# Fitting a nanobody to a DUF6879 protein

An alanine on a helix anchors this binding site, its small methyl group ringed by side chains from a nanobody (VHH). The target is a DUF6879 domain-containing protein. All structures and binding effects described here are predicted by computer, and none has been measured in a laboratory.

Target sequence: MTPEEFDACFERFQRSAFRLETLQRYTVDSETERIKAFLRGEPRPDRSVRTSPWLRRVALTTAAGKHWSRVHIVDLPLTDYLRYQLVGKVESAAAGEEIRIALRREHPELNEIRGDFWLFDAETPDAYAIAMRFDDMGRPLGHELVTDPDRTDPDRIDAYRRAREIAWAASMPLNEFTAGSARHWRAQSA

Starting nanobody: EVQLVESGGGLVKPGGSLRLSCAASGFIISDARNFWFRQAPGKEREFVSAIFPGGYTYYADSVKGRFTISRDNAKNSLYLQMNSLRAEDTAVYYCVTVIIRNGKSNTYWGQGTLVTVSS

Predicted complex (target, then binder):
Amino acid sequence: MTPEEFDACFERFQRSAFRLETLQRYTVDSETERIKAFLRGEPRPDRSVRTSPWLRRVALTTAAGKHWSRVHIVDLPLTDYLRYQLVGKVESAAAGEEIRIALRREHPELNEIRGDFWLFDAETPDAYAIAMRFDDMGRPLGHELVTDPDRTDPDRIDAYRRAREIAWAASMPLNEFTAGSARHWRAQSA
Amino acid sequence: EVQLVESGGGLVKPGGSLRLSCAASGFIISDARNFWFRQAPGKEREFVSAIFPGGYTYYADSVKGRFTISRDNAKNSLYLQMNSLRAEDTAVYYCVTVIIRNGKSNTYWGQGTLVTVSS
């Protein structure tokens, strides 16, 4: 799918957008220098509704009554990438995303979930999804729009709904996770 | 209980000015994300302006330079100063607050106040 088609998914949804993250690292070229700076303990650039079009979209759509949510399935000990990304999740939660963490070791049912996705309008018959594929390094291999406009093959969307339910039930709020492991996830080196 | 009560709507001529007020109760306005939205007849609700904790403000392009959002923390109130009004600004204006508690967003809407810009 093109970048324009991907962005359109976030303009089109009417009620809810849910992301499942299953990896312990994602390779995003624009994050390389930010990750290095974080690991060196350098001051973090302002990432907020003031500076981020994405966070403004989250804030404005939340105010309009739409719901953003995310579960990240996490393995311990945290990777350096996850330590970096958790700070970003706090910023995203401040914009209005409901972010939760699921510990894989504590919830073996999470092993039934096989990949990342976005699921939109899960509560409605018009639900659609983005199937997201990654290599072993967390590099994107491509994304696929998943719809069922004639409602003749609901199995793929229903599988995403079930995955969301499993992940959600196994998860805890982000603020609970960061409070319980604050010294571990904020540590840089030594 | 969160409550938002808008006032100050009315009839005004093009080029005129109007100030909307929103009295807030049940939360501290400076801790919340506060918005003005509007809905013209037959159209969807649209974003007008926001003020966030820390005082940062944001405006829709269609109102930037003409409208000013502000708050009075002592009165726990939100305001929208609307200058250089145009016919296209005719809408019901809503005060909107987003409160995040325990990682959950809760959005609250007032009942709205009508602004009519007409010759």
């Amino acid at each position: 799918m093109t970048p324009e088609e991907f962005d359109a998914c976030f303009e089109r949804f009417q009620r809810s957008a849910f992301r499942l993250e299953t990896l312990q690292r994602y390779t995003v070229d624009s994050e390389t220098e930010r990750i290095k700076a974080f690991l060196r303990g350098e001051p973090r650039p302002d990432r907020s509704v003031r500076t981020s079009p994405w966070l403004r979209r989250v804030a404005l759509t939340t105010a309009a009554g739409k719901h953003w949510s995310r579960v990240h399935i996490v393995d311990l000990p945290l990777t350096d990438y996850l330590r970096y990304q958790l700070v970003g999740k706090v910023e995203s939660a401040a914009a209005g995303e409901e972010i939760r963490i699921a510990l894989r070791r504590e919830h073996p049912e999470l092993n039934e979930i096989r990949g990342d996705f976005w699921l939109f309008d899960a509560e409605t018959p018009d639900a659609y999804a983005i199937a997201m594929r990654f290599d072993d390094m967390g590099r994107p291999l491509g994304h696929e729009l998943v719809t069922d406009p004639d409602r003749t093959d609901p199995d793929r969307i229903d599988a995403y709904r079930r995955a969301r339910e499993i992940a959600w039930a196994a998860s805890m709020p982000l603020n609970e996770f960061t409070a319980g492991s604050a010294r571990h996830w904020r540590a840089q080196s030594a | 209980e969160v409550q938002l009560v808008e006032s100050g709507g009315g009839l005004v001529k093009p080029g005129g000015s109007l100030r909307l007020s929103c009295a807030a109760s049940g939360f501290i306005i400076s801790d919340a994300r506060n918005f003005w939205f509007r809905q013209a007849p037959g159209k969807e609700r649209e974003f007008v302006s926001a003020i966030f904790p820390g005082g940062y403000t944001y405006y829709a392009d269609s109102v930037k330079g003409r409208f000013t959002i502000s708050r009075d923390n002592a009165k726990n109130s939100l305001y929208l100063q609307m200058n250089s009004l145009r016919a296209e600004d005719t809408a019901v204006y809503y005060c909107v607050t987003v409160i995040i508690r325990n990682g959950k967003s809760n959005t609250y809407w007032g009942q709205g106040t009508l602004v009519t810009v007409s010759s």

That alanine is the target's Ala63, and in the starting design it meets the binder's Phe35, Phe37, Val96, Val98 and Thr107. Aromatic residues in the binder's CDR2 loop cover target Val49, Arg50, Arg56 and Ala59, while CDR3 reaches the target's stretch from Ala94 to Glu98. Numbering is sequential along each chain and follows no antibody scheme.

Each variant makes one mutation in the binder and is compared with the parent sequence, meaning the best design so far. A mutation is carried forward only if it ranks higher.

Variant 1. Does I100E improve binding, or is it a liability? Prediction: It's a serious liability. In CDR3, Ile100 rests against the target's Ala94, whereas glutamate only grazes Ala93 and Ala94. The binder's Arg33 gains a hydrogen bond to the backbone of target Ala95, but that apparently cannot make up for trading a snug nonpolar contact for a charge.

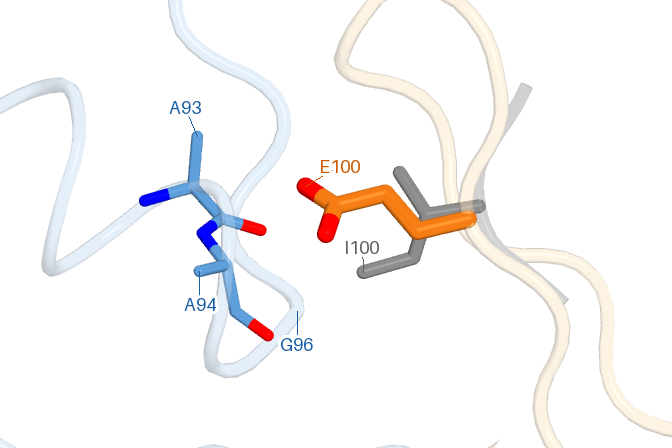
I100E beside target Ala93, Ala94 and Gly96, with the old side chain in gray, the new one in orange and the target's residues in blue. Here and below, any dashes link polar atoms that lie close in one sampled model; some don't hold up in repeat predictions, and the text doesn't count them.

Variant 2. Is Y56E an upgrade over the parent sequence for binding? Prediction: No, it's a steep downgrade. Tyr56 in CDR2 lies against the target's Arg50, and with glutamate there, no reliable bound arrangement emerges. An acid might seem a natural partner for arginine, but the broad face of the ring probably matters more here than an opposite charge.

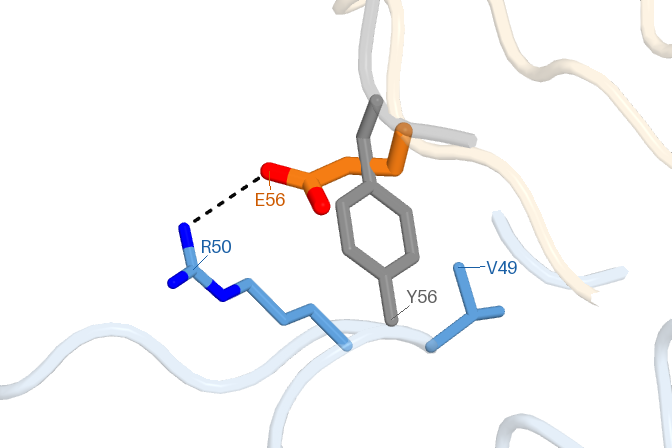
Y56E with target Val49 and Arg50.

Variant 3. Where does I100K stand relative to the parent sequence in binding the target? Prediction: Far behind. Lysine replaces the isoleucine touching target Ala94, and the nanobody can no longer be placed with confidence. Both charges fare badly at this position, which suggests that the alanine needs a nonpolar neighbor.

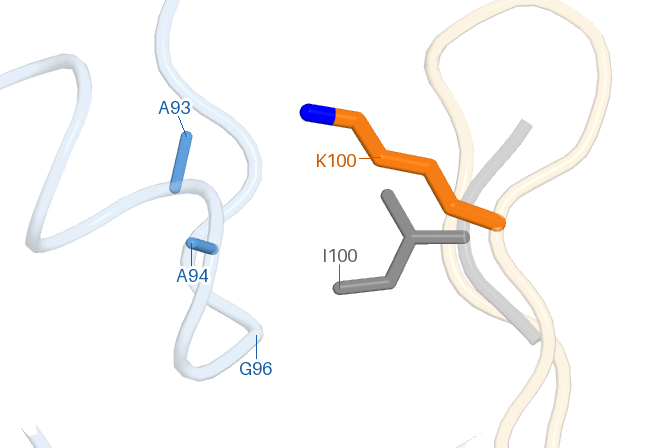
I100K laid onto the parent's pose, with target Ala93, Ala94 and Gly96.

Variant 4. Does T107F help binding, or does it hurt? Prediction: It hurts badly. Thr107 in CDR3 hydrogen-bonds to the backbone of target Thr62 and sits against Ala63. The phenylalanine variant has no dependable pose, plausibly because a ring is too large to fit so close to the helix.

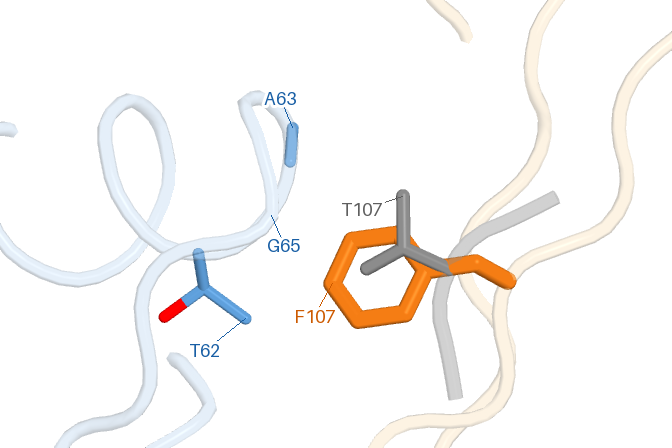
T107F near target Thr62, Ala63 and Gly65.

Variant 5. Is S105Y a step up from the parent sequence for binding? Prediction: No, it's a long step down. Ser105, also in CDR3, makes a hydrogen bond to the backbone of target Gly96. With tyrosine, the binding geometry becomes uncertain. Glycine lets a partner come very close, so a bulky ring may force the chains apart.

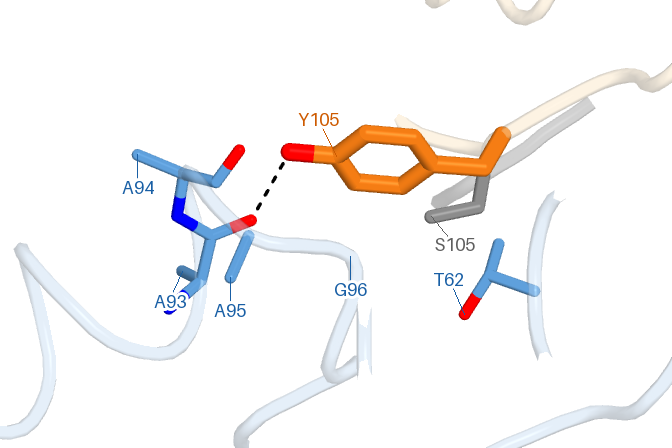
S105Y among target Thr62, Ala93, Ala94, Ala95 and Gly96.

Variant 6. How does V96A compare with the parent sequence in binding? Prediction: It falls far behind. Val96, at the base of CDR3, belongs to the nonpolar cluster around target Ala63. Trimming it to alanine gives no trustworthy complex, perhaps because the missing methyl groups leave a gap in that cluster.

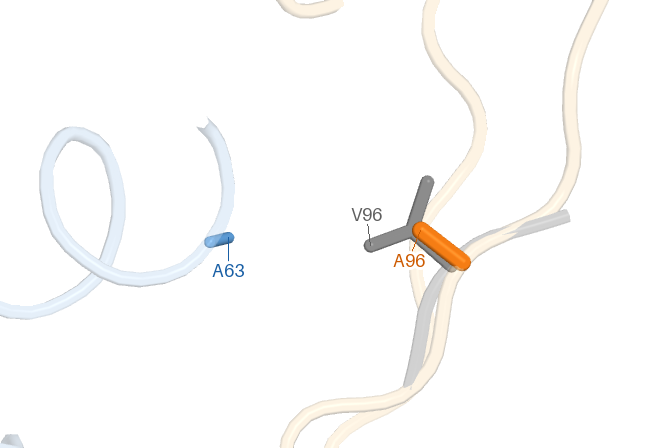
V96A next to target Ala63.

Variant 7. Does G103H improve binding, or is it a liability? Prediction: It's a major liability. Gly103 in CDR3 only brushes target Glu97 and Glu98, yet the histidine variant finds no convincing placement. Such faint contacts don't explain the loss, though the loop may depend on glycine's flexible backbone.

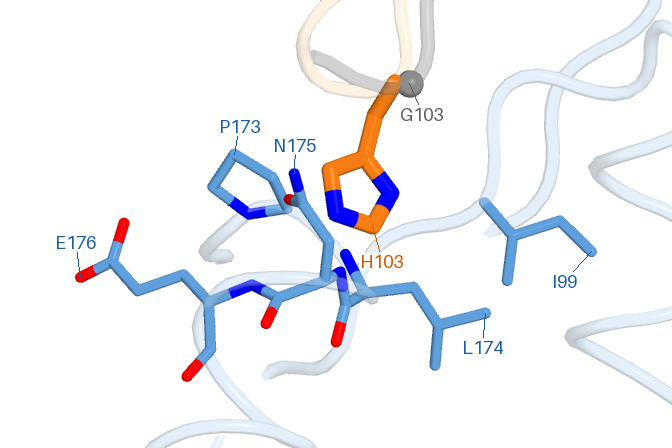
G103H laid onto the parent's pose, with target Ile99, Pro173, Leu174, Asn175 and Glu176.

Variant 8. Is Y56A an upgrade on the parent sequence for binding? Prediction: No, it's a large downgrade. Alanine removes the CDR2 ring that covers target Arg50, leaving the pose in doubt. Together with Y56E, this suggests that the tyrosine itself is valuable, since aromatic rings pair well with arginine's flat, charged end.

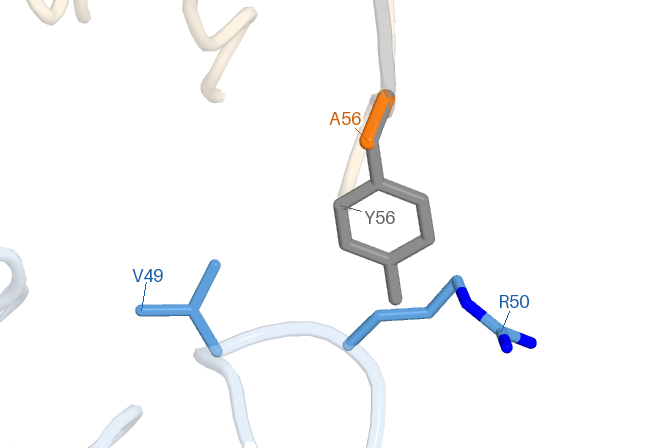
Y56A overlaid on the parent's pose, with target Val49 and Arg50.

Variant 9. Where does S105H rank against the parent sequence for binding? Prediction: Far behind. Histidine keeps serine's hydrogen bond to the target's Gly96 backbone, adds one to the Ala94 backbone, and presses against Ala94, Ala95 and Gly96. Elsewhere, binder Arg33 gains a hydrogen bond to the Ala95 backbone, while binder Lys104 loses touch with target Glu98. The larger side chain may shift CDR3 at a cost that the extra contacts don't repay.

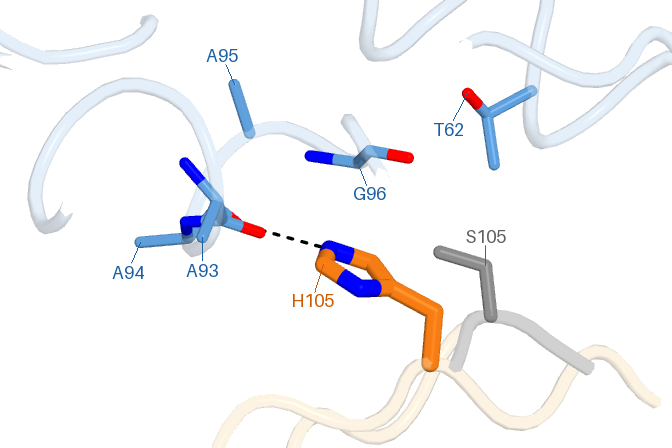
S105H with target Thr62, Ala93, Ala94, Ala95 and Gly96.

Variant 10. Does T107M strengthen binding, or weaken it? Prediction: It weakens it greatly. Methionine lacks the hydroxyl that Thr107 offers the target's Thr62 backbone, and it needs more room beside Ala63. No clear pose results. Since a flexible chain fares as poorly as a rigid ring, size is the likely problem.

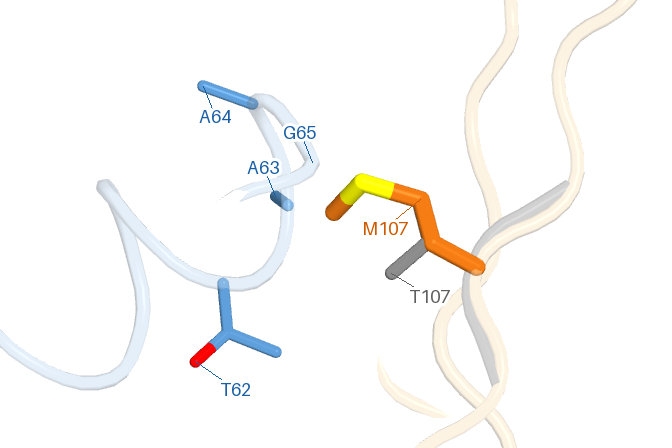
T107M laid onto the parent's pose, with target Thr62, Ala63, Ala64 and Gly65.

Variant 11. Is S105D an upgrade over the parent sequence for binding? Prediction: No, it's a severe downgrade. The serine bonded to target Gly96 becomes an aspartate, and the complex is no longer well defined. Aspartate is both larger and charged, probably an awkward combination so near the target's backbone oxygens.

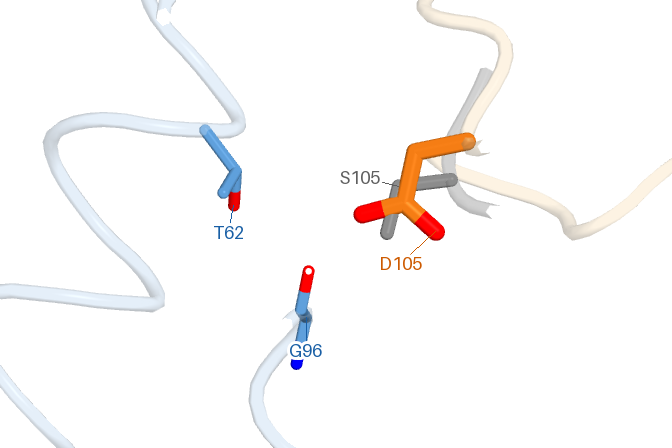
S105D beside target Thr62 and Gly96.

Variant 12. Where does S105A stand relative to the parent sequence in binding the target? Prediction: Ahead. Alanine gives up serine's hydrogen bond to the target's Gly96 backbone and simply nestles against that residue. Set beside tyrosine, histidine and aspartate, it suggests that a small, close fit is worth more here than a polar bond. S105A joins the parent sequence.

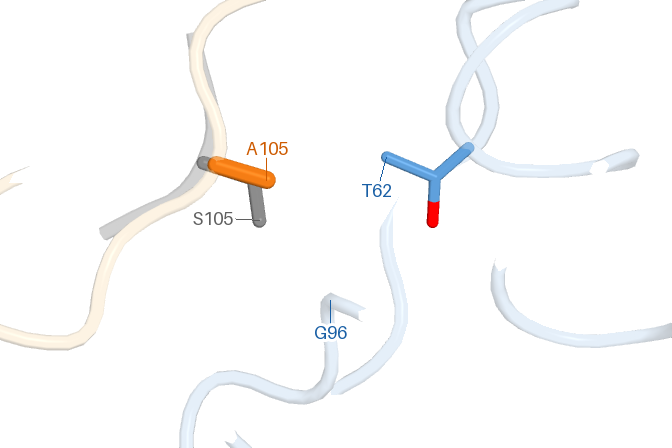
S105A beside target Thr62 and Gly96.

Variant 13. Does F35W improve binding, or is it a liability? Prediction: It's a heavy liability. Phe35 in CDR1 contacts target Leu60 and Ala63. Tryptophan keeps both and also reaches Ala59, but the binder's Phe52 loses its own contact with that alanine. The bigger ring seems to crowd out a neighbor.

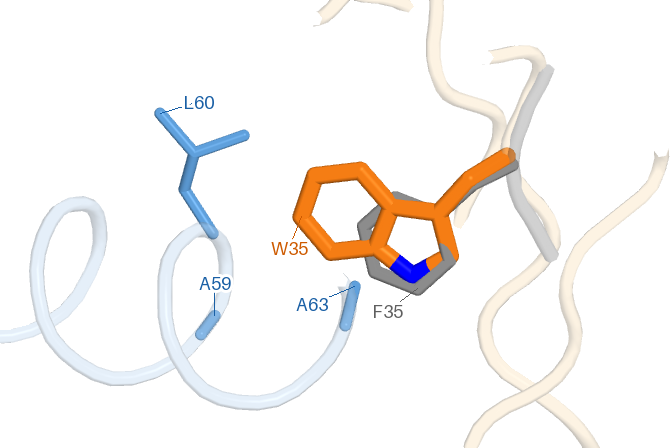
F35W with target Ala59, Leu60 and Ala63.

Variant 14. Is F35V a step up from the parent sequence for binding? Prediction: No, it's a big step down. Valine still touches target Ala63 but falls short of Leu60, and a new hydrogen bond from binder Tyr56 to target Arg50 doesn't rescue the variant. With larger and smaller replacements both losing, phenylalanine appears well matched to the space.

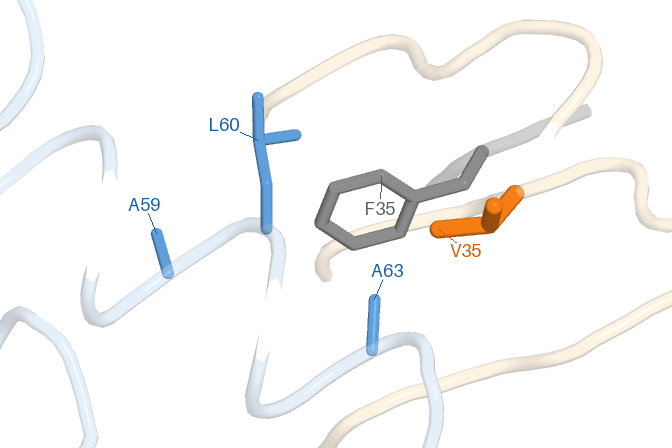
F35V with target Ala59, Leu60 and Ala63.

Variant 15. How does V96F compare with the parent sequence in binding? Prediction: It trails by a wide margin. A ring replaces the compact valine against target Ala63, and the nanobody has no credible placement. Alanine also does poorly here, so this position probably calls for a particular volume as well as nonpolar character.

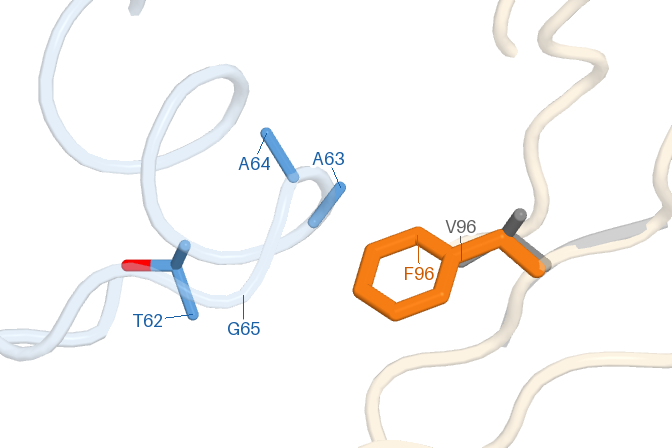
V96F overlaid on the parent's pose, with target Thr62, Ala63, Ala64 and Gly65.

Variant 16. Does T107S help binding, or does it hurt? Prediction: It helps. Serine stays against target Ala63, although threonine's hydrogen bond to the Thr62 backbone disappears. The contacts alone don't account for the gain. Shedding a methyl group may ease a tight fit, which would agree with the results for phenylalanine and methionine. T107S joins S105A in the parent sequence.

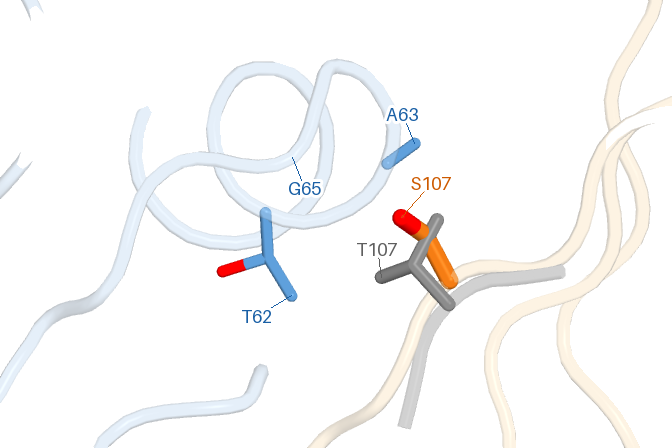
T107S near target Thr62, Ala63 and Gly65.

Variant 17. Is D31E an upgrade over the parent sequence for binding? Prediction: No, it's a sideways move. Neither Asp31 in CDR1 nor its glutamate replacement makes lasting contact with the target, so lengthening the side chain while keeping its charge presumably changes little. The parent sequence keeps Asp31.

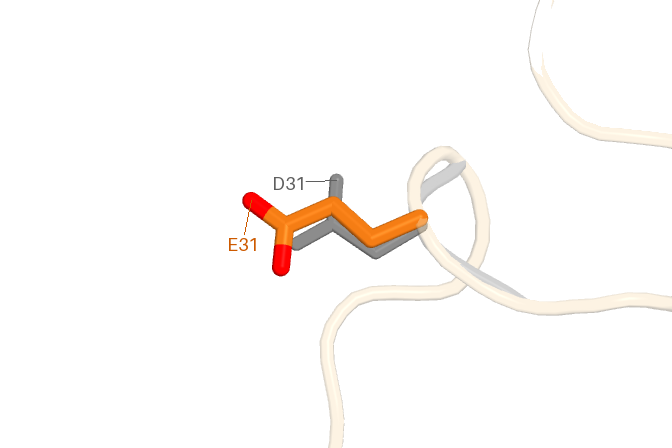
D31E, with no target residue close enough to be drawn.

The best design in the series carries S105A and T107S. It ranks far above the starting nanobody in predicted binding, and its interface is modelled with confidence.

Final nanobody: EVQLVESGGGLVKPGGSLRLSCAASGFIISDARNFWFRQAPGKEREFVSAIFPGGYTYYADSVKGRFTISRDNAKNSLYLQMNSLRAEDTAVYYCVTVIIRNGKANSYWGQGTLVTVSS

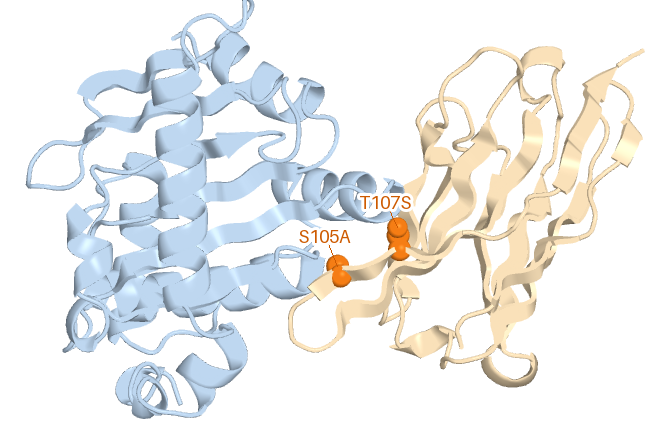
The whole final complex, with the target in pale blue, the binder in pale orange and the side chains that differ from the start as orange spheres.

So what does this target want from a binder? The predictions favor a closely fitted, mostly nonpolar surface around its Ala63, supplied by the binder's Phe35, Phe37, Val96 and Val98. Phenylalanine at 35 and valine at 96 each outrank the larger and smaller replacements tried. The predictions also favor aromatic Tyr56 against target Arg50, nonpolar Ile100 against target Ala94, and glycine at binder position 103. Where CDR3 passes target Gly96 and Ala63, small, uncharged side chains do best: alanine at 105 and serine at 107.

In the final model, binder Arg33 and Trp109 hydrogen-bond to the backbones of target Ala94 and Ala63, respectively, and binder Phe47, Phe52, Tyr58 and Lys104 complete the interface. No variant tests these positions, or Phe37 and Val98. The changes to avoid, on these predictions, are a charge at 100, loss of the ring at 56, resizing at 35 or 96, and added bulk at 103, 105 or 107, even when the larger side chain brings an extra hydrogen bond.